Redesigning a minibinder for a TetR family regulator

The target is a TetR family transcriptional regulator from Actinomycetes.

Target sequence: MPGTKRESGKTASKTTPRSRKATREGGQTESPTNRRQALIDIAAELFAERGFQSTTVRDIGQAAGVLSGSLYYHFNSKENIVDEILSTFLDELLKASRAIVAENPDPADALRELIRAAFTSIGDHRAAITVLQNERRFLTQFAWFDHVSKTENSVRRVWLKVLQDGVTSGAFRPDLDPKVTYRFVRDSVWAAVRWYTPKGALTSAQLADQYLTLIMEGLSAPAVKSRTSAARGRSRARTPAS

Starting binder sequence: SEKDKKIKKKYLKKLKQLLKDIDNSPNEEFKKSADGKSLRDDVAELIELIEEPDFPADASEKLFKYHLKQFKKLQ

This is the structural model for those sequences.
């Protein structure tokens, strides 16, 4: 990967931050492990760009620059490939979501970090999210998708608990419906895969910050707009308790 | 290799029979389902690709058994 044009004529160790395509010039043998992952990555992009139904094993082989039969060394079917793509993404998301809740007992903090992790996923798992956004209704017809759905439901339950805890504690508006809120947040954040580009004006972290400003001011329990100093005095009295 | 070609030819024949069995299944809901259509298309594509030089001859039996198992599960 680190082509010589980068820093011509030096042997300094290079850590290239860009996504990697195996650079094969002059007959070197490819690593089988790197080969398998490269095929998965190429397949994920094709599924996202063309749709799962429209992508064949031959298409993946052609995009990867290999004869298509060689993919069967690694995979039994394209369903295995997409199952792995989606399961890997959702397993990572579930693990991260559970860690966030464990590390943030305050529901507002947990929600902020869940939203930040969701935007990070747009950068790290763009193809997987795009496939789920575009193909969910079709994919739910497959028996193998049941496991993917169960993991998605586990992520959903993490979010619903955070939202409900925030309502119960008074951190969020008492009229907040956790299920409706989760649907709005999930759908709005993940839809960003269709228009957000990480190389554009905002990083995923900066995009998350913009989103959090918008959403958290709408979710927060209203401050008591004091018509008397009693409401303000109650807030002040809690300050001495700190 | 000639051994590889023989193995591939054996399982090509078995895959062609599996495709016929899929197409002739009396289970109309299977044939109309996403699972059934996908299985059919996968077997058909495997038939097209099994004779390519880089196709792993030693995976032919595994791939046939995998798709046969999927067919039986979906009946």
């Amino acid at each position: 990967m680190p082509g010589t044009k980068r820093e011509s004529g030096k042997t300094a160790s290079k850590t290239t931050p860009r996504s990697r395509k195996a650079t094969r010039e002059g007959g070197q043998t490819e690593s089988p492990t790197n080969r398998r992952q490269a095929l998965i990555d190429i397949a994920a992009e094709l599924f996202a760009e063309r749709g799962f139904q429209s992508t064949t094993v031959r298409d993946i082989g052609q995009a990867a620059g290999v004869l298509s039969g060689s993919l069967y060394y690694h995979f039994n079917s394209k369903e295995n490939i997409v199952d792995e793509i989606l399961s890997t993404f959702l397993d990572e998301l579930l693990k991260a979501s559970r860690a966030i809740v464990a590390e943030n007992p305050d529901p507002a903090d947990a929600l902020r970090e869940l939203i930040r992790a969701a935007f990070t996923s747009i950068g790290d798992h763009r193809a997987a999210i795009t496939v789920l956004q575009n193909e969910r209704r079709f994919l739910t017809q497959f028996a193998w998708f049941d496991h993917v759905s169960k993991t998605e439901n586990s992520v959903r339950r993490v979010w619903l608990k955070v939202l409900q805890d925030g309502v119960t504690s008074g951190a969020f508006r008492p009229d907040l419906d956790p299920k409706v809120t989760y649907r709005f947040v999930r759908d709005s954040v993940w839809a960003a895969v269709r228009w957000y580009t990480p190389k554009g004006a905002l990083t995923s972290a900066q995009l998350a910050d913009q989103y959090l400003t918008l959403i958290m001011e709408g979710l927060s329990a209203p401050a008591v707009k004091s018509r008397t100093s009693a409401a303000r005095g109650r807030s002040r009295a809690r300050t001495p308790a700190s | 290799s000639e051994k590889d070609k023989k193995i591939k030819k054996k399982y090509l024949k078995k895959l062609k029979q599996l495709l016929k069995d899929i197409d002739n299944s009396p289970n109309e809901e299977f044939k109309k389902s996403a699972d059934g259509k996908s299985l059919r298309d996968d077997v058909a594509e495997l038939i097209e690709l099994i004779e390519e030089p880089d196709f792993p001859a030693d995976a032919s039996e595994k791939l046939f058994k995998y798709h046969l198992k999927q067919f039986k599960k979906l009946q």

Nothing here is measured in a lab: every structure and every outcome is a computational prediction.

Relative to the starting design, would valine in place of the binder's Leu46 be expected to raise or lower binding? Neither; it would likely leave binding about the same. Leu46, on the binder's third helix, rests against the target's Tyr72, and the shorter valine still reaches that ring. The binder's loop residues Asp54 and Pro56 lose some contacts, at no evident cost. The reference, meaning the best design so far, remains the starting design.

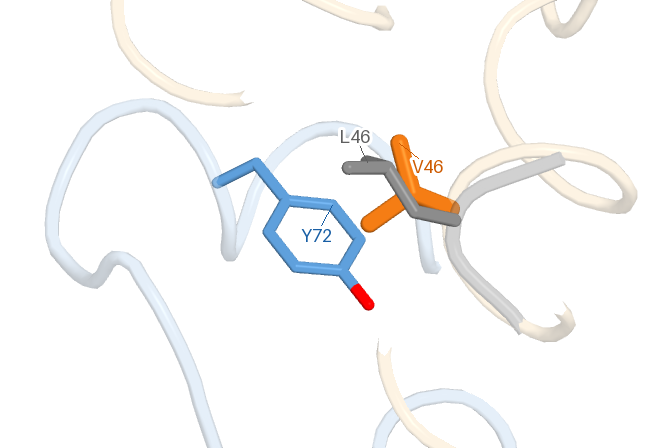
Valine in place of Leu46 beside the target's Tyr72, with the old side chain gray, the new one orange and the target's residues blue. Throughout, dashed lines are the polar contacts of just the one model drawn; the text follows the consensus of the predictions, so the two can differ.

If methionine went into the binder in place of Ala59, would the complex be more or less stable? About equally stable, by prediction. Ala59, on the fourth helix, only grazes the target's Tyr72. Methionine lies against the neighboring Tyr73 instead, while the binder's Phe55 loses touch with the target's Gly69. The gain and loss may cancel, and the change is not kept.

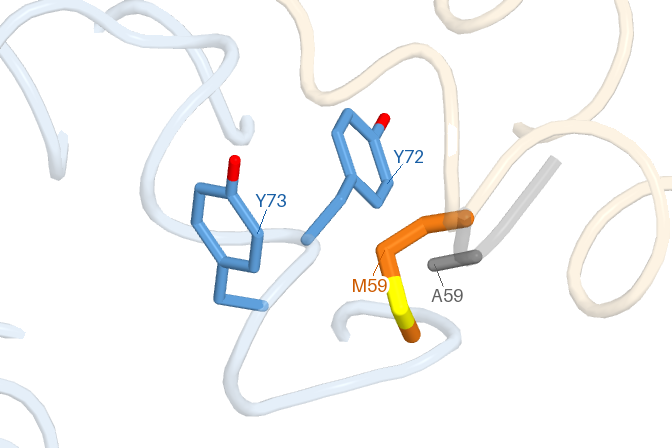
Methionine in place of Ala59, with the target's Tyr72 and Tyr73.

In which direction does tyrosine in place of the binder's Ser38 push predicted binding? Steeply downward. From the third helix, serine donates a hydrogen bond to the target's Glu79 and sits against its Phe142. The variant cannot be placed reliably on the target, so its contacts are unknown. A large ring plausibly does not fit where a small hydroxyl side chain does, and serine stays.

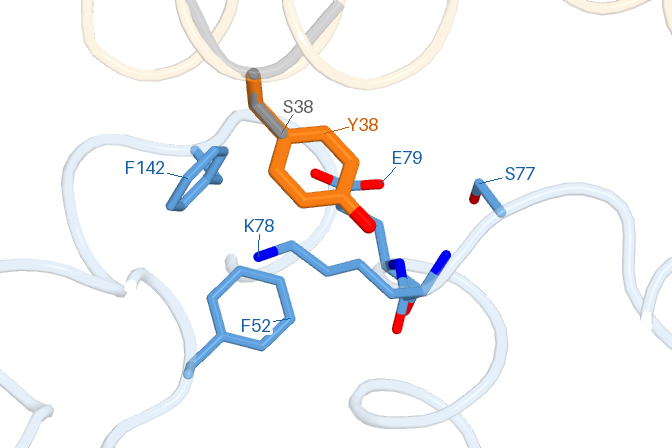
Tyrosine in place of Ser38, laid onto the earlier design's pose, with target residues including Glu79 and Phe142.

Can you tell whether the binder with arginine in place of Lys62 loses or gains affinity relative to the reference? It gains predicted affinity. Lysine, on the fourth helix, hydrogen bonds to the target's Asn76. Arginine keeps that bond and adds one to the backbone of the target's Tyr72. Its broad guanidinium group carries several hydrogen bond donors, which probably lets it hold both partners at once. This design becomes the reference.

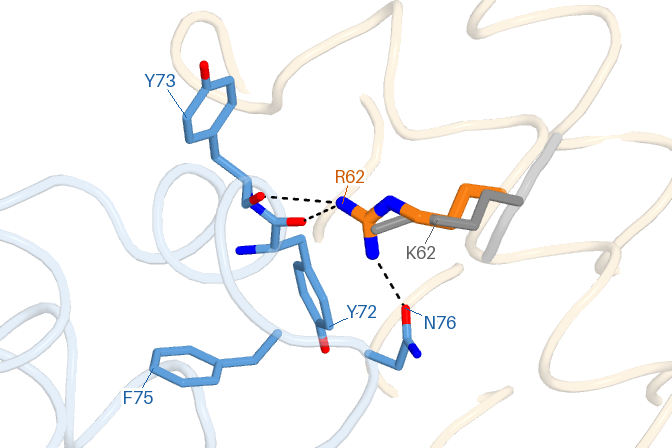
Arginine in place of Lys62, with the target's Tyr72, Tyr73, Phe75 and Asn76.

Would leucine in place of the binder's Ala34 be expected to raise or lower binding against this new reference? Lower it, most likely. Alanine, on the third helix, touches the target's Gln141 and Phe142. Leucine touches both and reaches its Phe138 too, but farther along the binder's helix, Leu49 loses the target's Val57. The extra bulk may nudge the helix, so that a local gain costs a better fit elsewhere. Leucine is not kept.

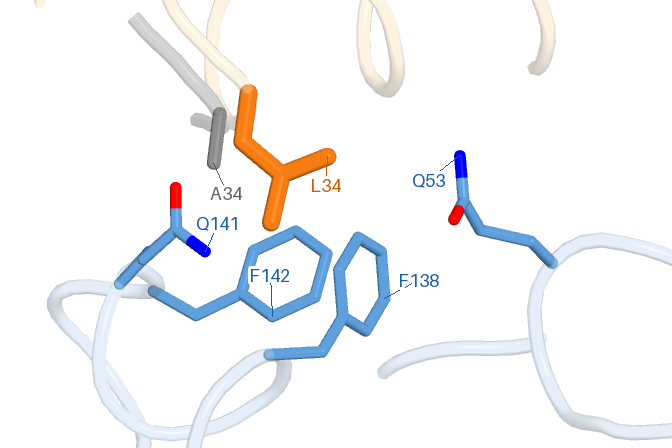
Leucine in place of Ala34, with the target's Gln53, Phe138, Gln141 and Phe142.

If the binder carried both leucine in place of Ala34 and isoleucine in place of Pro56, would the complex be more or less stable? Much less stable, as modelled. Leu34 again reaches the target's Phe138. Pro56, in the loop between the binder's third and fourth helices, lies against the target's Tyr72 and Tyr73, whereas isoleucine meets only Tyr73. The binder's Glu45 also leaves the target's Thr56 and gives up its hydrogen bonds to the backbone of Val57 and Arg58, bonding to Tyr72 instead. The loss exceeds that from leucine alone, suggesting that proline's rigid ring helps keep the interface aligned. Neither change is kept.

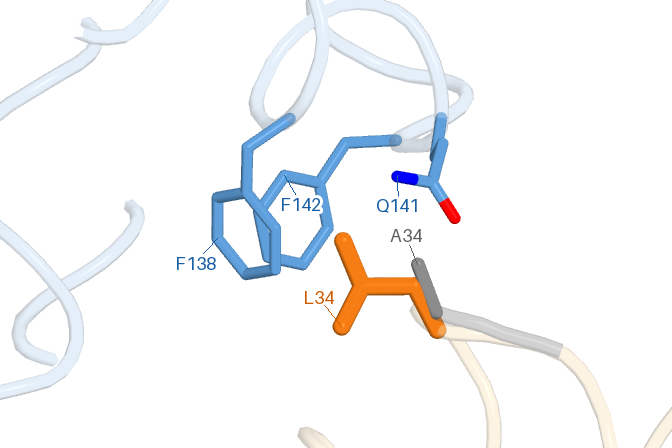
Leucine in place of Ala34 in the paired variant, with the target's Phe138, Gln141 and Phe142.

Which way do valine in place of Pro56 and glutamine in place of Leu63 together push the binder's predicted affinity? Far downward. In the reference, the loop proline covers the target's Tyr72 and Tyr73, while Leu63, on the binder's fourth helix, leans on the target's Tyr72 and Asn76. No dependable arrangement emerges for the variant. A looser loop or a polar amide at a hydrophobic contact could be responsible, but this trial cannot separate them. The reference stands.

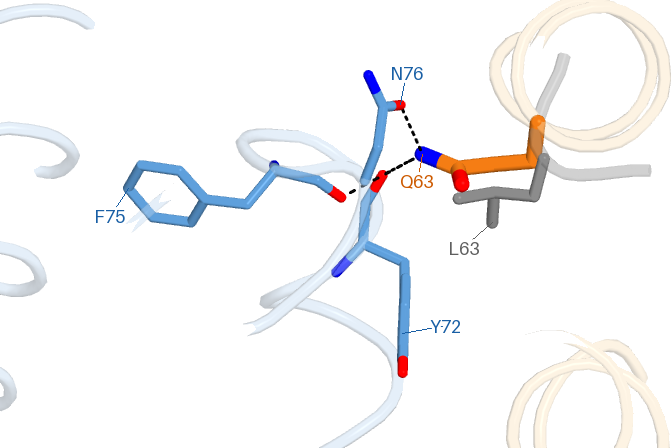
Glutamine in place of Leu63, with the target's Tyr72, Phe75 and Asn76.

Does a binder with threonine in place of Glu45 and threonine in place of His67 lose or gain affinity? It is predicted to lose a great deal. Glu45, on the third helix, accepts hydrogen bonds from the backbone of the target's Val57 and Arg58, a task suited to a carboxylate on a long arm. Threonine merely touches Val57. On the binder's fourth helix, His67 brushes the target's Asn76 and Ser77, and its replacement makes no lasting contact. Elsewhere, the binder's Glu48 gains a salt bridge to the target's Arg58, and its Leu49 slips off the target's Val57. The missing backbone bonds are a likely cause, though neither change is tested alone. Both are dropped.

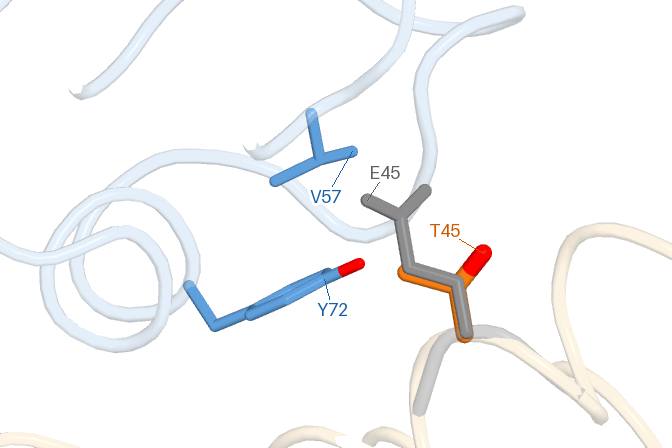
Threonine in place of Glu45, with the old binder laid onto the new pose, beside the target's Val57 and Tyr72.

Relative to the reference, would glutamine in place of the binder's Phe55 be expected to raise or lower binding? Lower it, most likely, and by a wide margin. This loop phenylalanine lies over the target's Gly69 and Tyr72. Glutamine keeps only Tyr72, and the binder's Pro56 loses its own contact with that ring. Glycine leaves a patch of the target's helix exposed, which a flat hydrophobic ring probably covers better than a flexible amide. Phenylalanine stays.

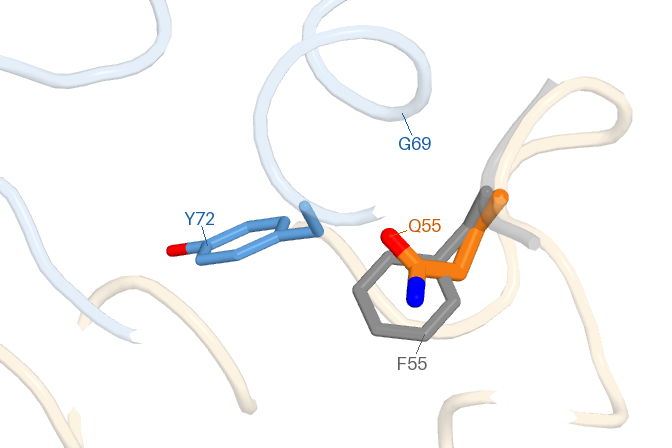
Glutamine in place of Phe55, with the target's Gly69 and Tyr72.

With histidine in place of the binder's Tyr66, would the complex be more or less stable? About equally stable, in the prediction. Tyrosine, on the fourth helix, rests on the target's Asn76 and hydrogen bonds to its Asn80. Histidine also rests on Asn76 and makes its hydrogen bond there instead. One polar ring seems able to stand in for the other, and the reference keeps tyrosine.

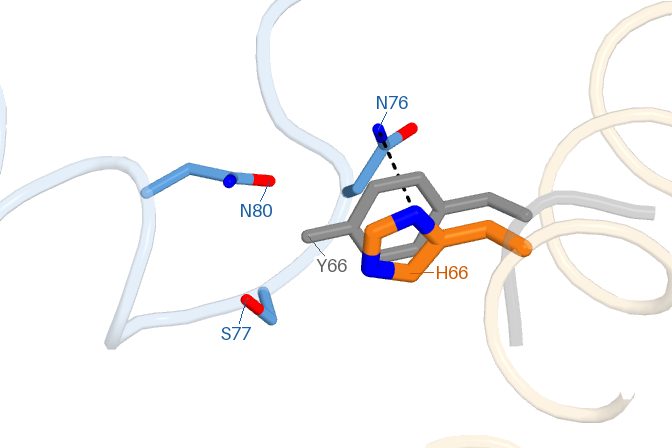
Histidine in place of Tyr66, with the target's Asn76, Ser77 and Asn80.

In which direction do leucine in place of Asp54 and asparagine in place of Phe55, both in the binder's loop, push computed binding? Sharply downward. In the reference, aspartate touches the target's Leu67, and phenylalanine covers its Gly69 and Tyr72. The variant's position on the target is too uncertain to read contacts from. Losing the ring would fit the earlier glutamine result, but the leucine's share is unknown. Neither change is carried forward.

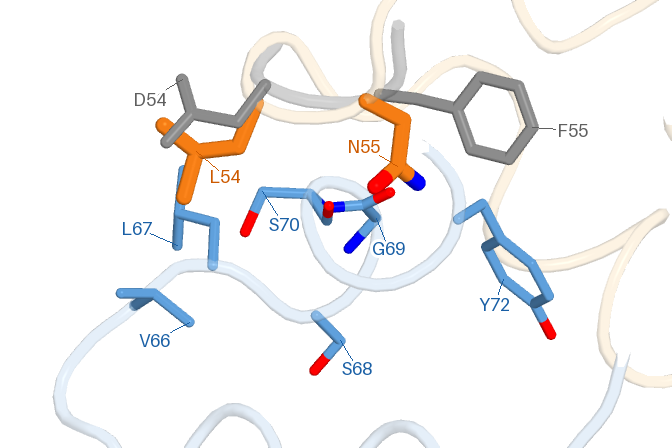
Leucine in place of Asp54 and asparagine in place of Phe55, laid onto the earlier design's pose, with target residues including Leu67, Gly69 and Tyr72.

Would you say the binder loses or gains affinity with lysine in place of Leu63 and phenylalanine in place of Gln70? It loses heavily, by prediction. Both positions are on the fourth helix, where leucine meets the target's Tyr72 and Asn76 and glutamine has no consistent partner. The variant yields no trustworthy complex. Suspicion falls on the lysine because it replaces a contact residue, although this trial alone cannot assign blame. The reference is unchanged.

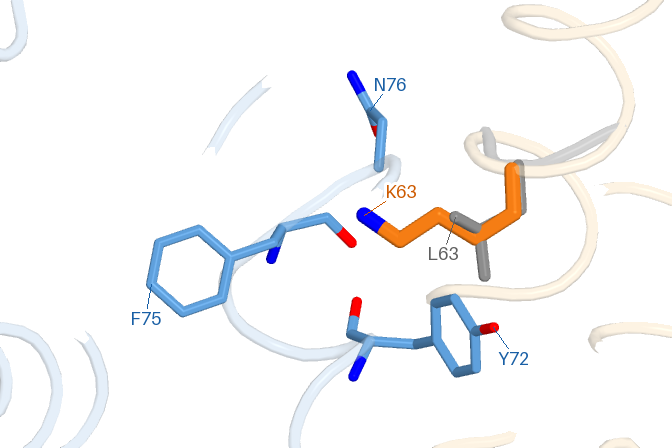
Lysine in place of Leu63 in the paired variant, laid onto the earlier design's pose, with the target's Tyr72, Phe75 and Asn76.

Would lysine in place of the binder's Leu63, on its own, be expected to raise or lower binding? Lower it greatly, most likely. Again the binder cannot be positioned with confidence, so lysine is enough to do the damage without any change at position 70. Leucine's contact with the target's Tyr72 probably shelters it from water, and burying a charge in such a spot is costly. Leucine stays.

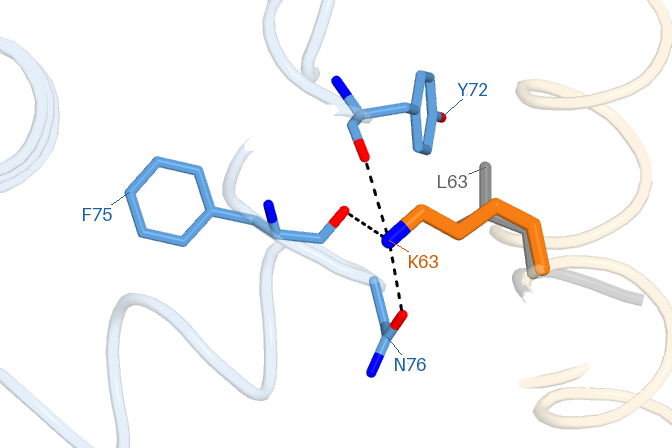
Lysine in place of Leu63, with the target's Tyr72, Phe75 and Asn76.

If valine went into the binder in place of Ala59, would the complex be more or less stable? More stable, as modelled. Where alanine scarcely reaches the target's Tyr72, valine nestles against both Tyr72 and Tyr73. The binder's Asp58 gains a hydrogen bond to the target's Tyr73, and its Pro56 trades the target's Tyr72 for Gly69. Methionine here meets only one of the rings and brings no benefit, so a compact, branched shape seems to matter more than added hydrophobic bulk. Val59 joins Arg62 in the reference.

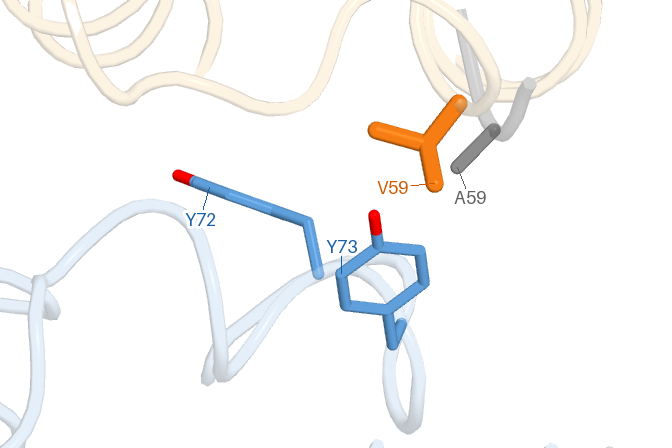
Valine in place of Ala59, with the target's Tyr72 and Tyr73.

Which way does tryptophan in place of the binder's Leu46 push predicted binding? A long way down. Leucine reaches from the third helix to the target's Tyr72, but tryptophan, for all its size, finds no stable contact with the target. Since valine is tolerated here, the position appears to accept a modest aliphatic side chain and to lack room for a double ring. The change is discarded.

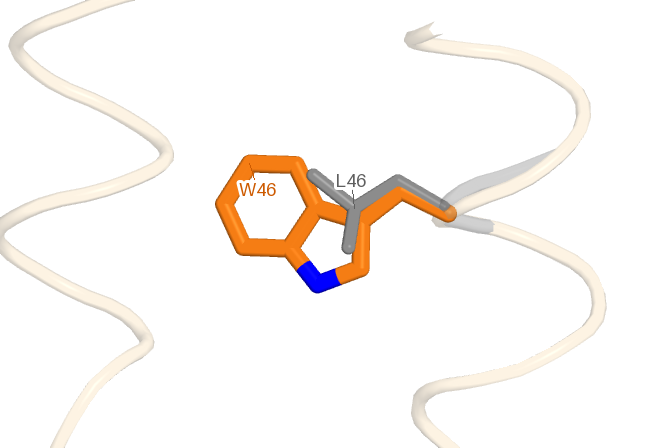
Tryptophan in place of Leu46, with the old binder laid onto the new pose and no target residue near enough to draw.

Can you tell whether the binder with serine in place of Ala34 and glutamate in place of Asp35 loses or gains affinity? It gains predicted affinity. On the third helix, serine keeps alanine's contacts with the target's Gln141 and Phe142, reaches Phe138, and adds hydrogen bonds to Gln141 and the Phe138 backbone. Glutamate preserves aspartate's contact with the target's Phe142 and its bond to the Ala143 backbone, and also touches Gln141. A small hydroxyl may satisfy polar groups here without leucine's bulk, but the credit belongs to the pair. Both changes enter the reference.

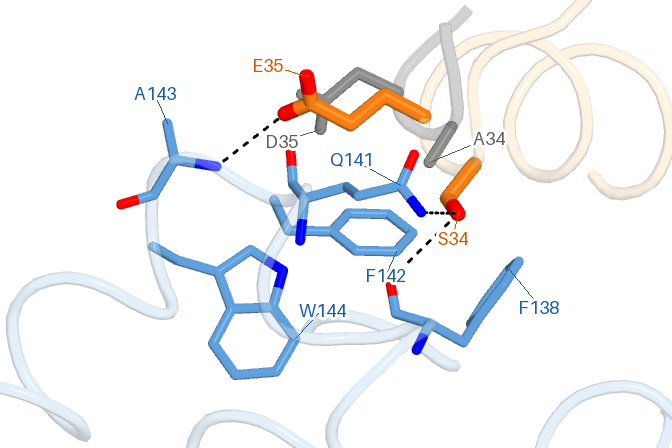
Serine in place of Ala34 and glutamate in place of Asp35, with target residues including Phe138, Gln141, Phe142 and Ala143.

Relative to that reference, would leucine in place of Val59 and phenylalanine in place of Leu63 be expected to raise or lower the binder's affinity? Lower it severely, most likely. Both original residues press on the target's Tyr72 from the fourth helix, with valine also meeting its Tyr73 and leucine its Asn76. The variant has no reliable placement. Enlarging two side chains a helical turn apart may overcrowd this patch, though their separate effects are unknown. Neither change is kept.

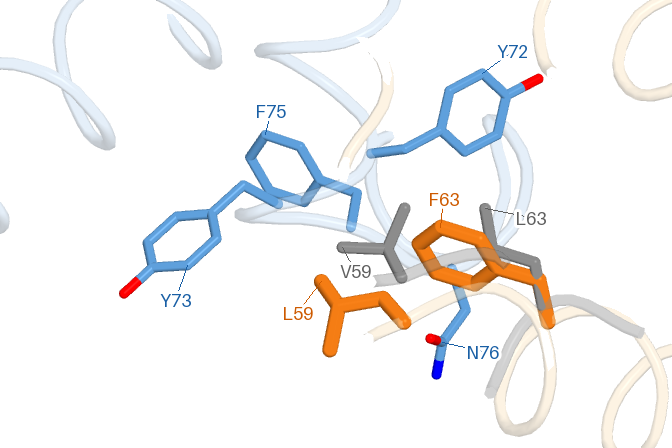
Leucine in place of Val59 and phenylalanine in place of Leu63, with the target's Tyr72, Tyr73, Phe75 and Asn76.

The best design overall carries serine in place of Ala34, glutamate in place of Asp35, valine in place of Ala59 and arginine in place of Lys62. It is predicted to bind far better than the starting design, with a confidently modelled interface.

Final binder sequence: SEKDKKIKKKYLKKLKQLLKDIDNSPNEEFKKSSEGKSLRDDVAELIELIEEPDFPADVSERLFKYHLKQFKKLQ

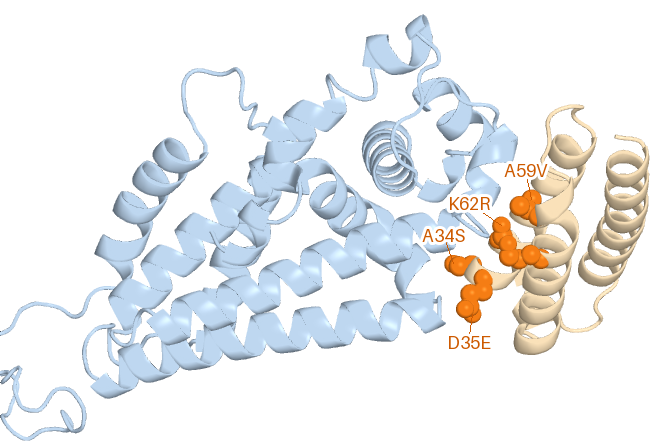
The whole final complex, with the target pale blue, the binder pale orange and the side chains that differ from the start as orange spheres.

The predictions favor a binder that covers the target's Gly69, Tyr72 and Tyr73 with closely fitted hydrophobic side chains. On the binder, that means leucine or valine at 46, phenylalanine at 55, probably proline at 56, valine at 59 and leucine at 63. Its Leu49 also lines this patch, though no trial changes it.

Around that center, they favor well-placed hydrogen bonds: arginine at binder position 62 for the target's Asn76 and Tyr72 backbone, a polar ring at 66, and apparently glutamate at 45 for the backbone of the target's Val57 and Arg58. Near the target's Phe142, they favor the binder's small Ser38 and its pairing of Ser34 with Glu35.

They disfavor lysine at binder position 63, a polar amide at 55, and added bulk at 34, 38 or 46, or at 59 and 63 together. Against this target, a larger side chain is expected to help only where it fits the surface without unsettling the rest of the interface.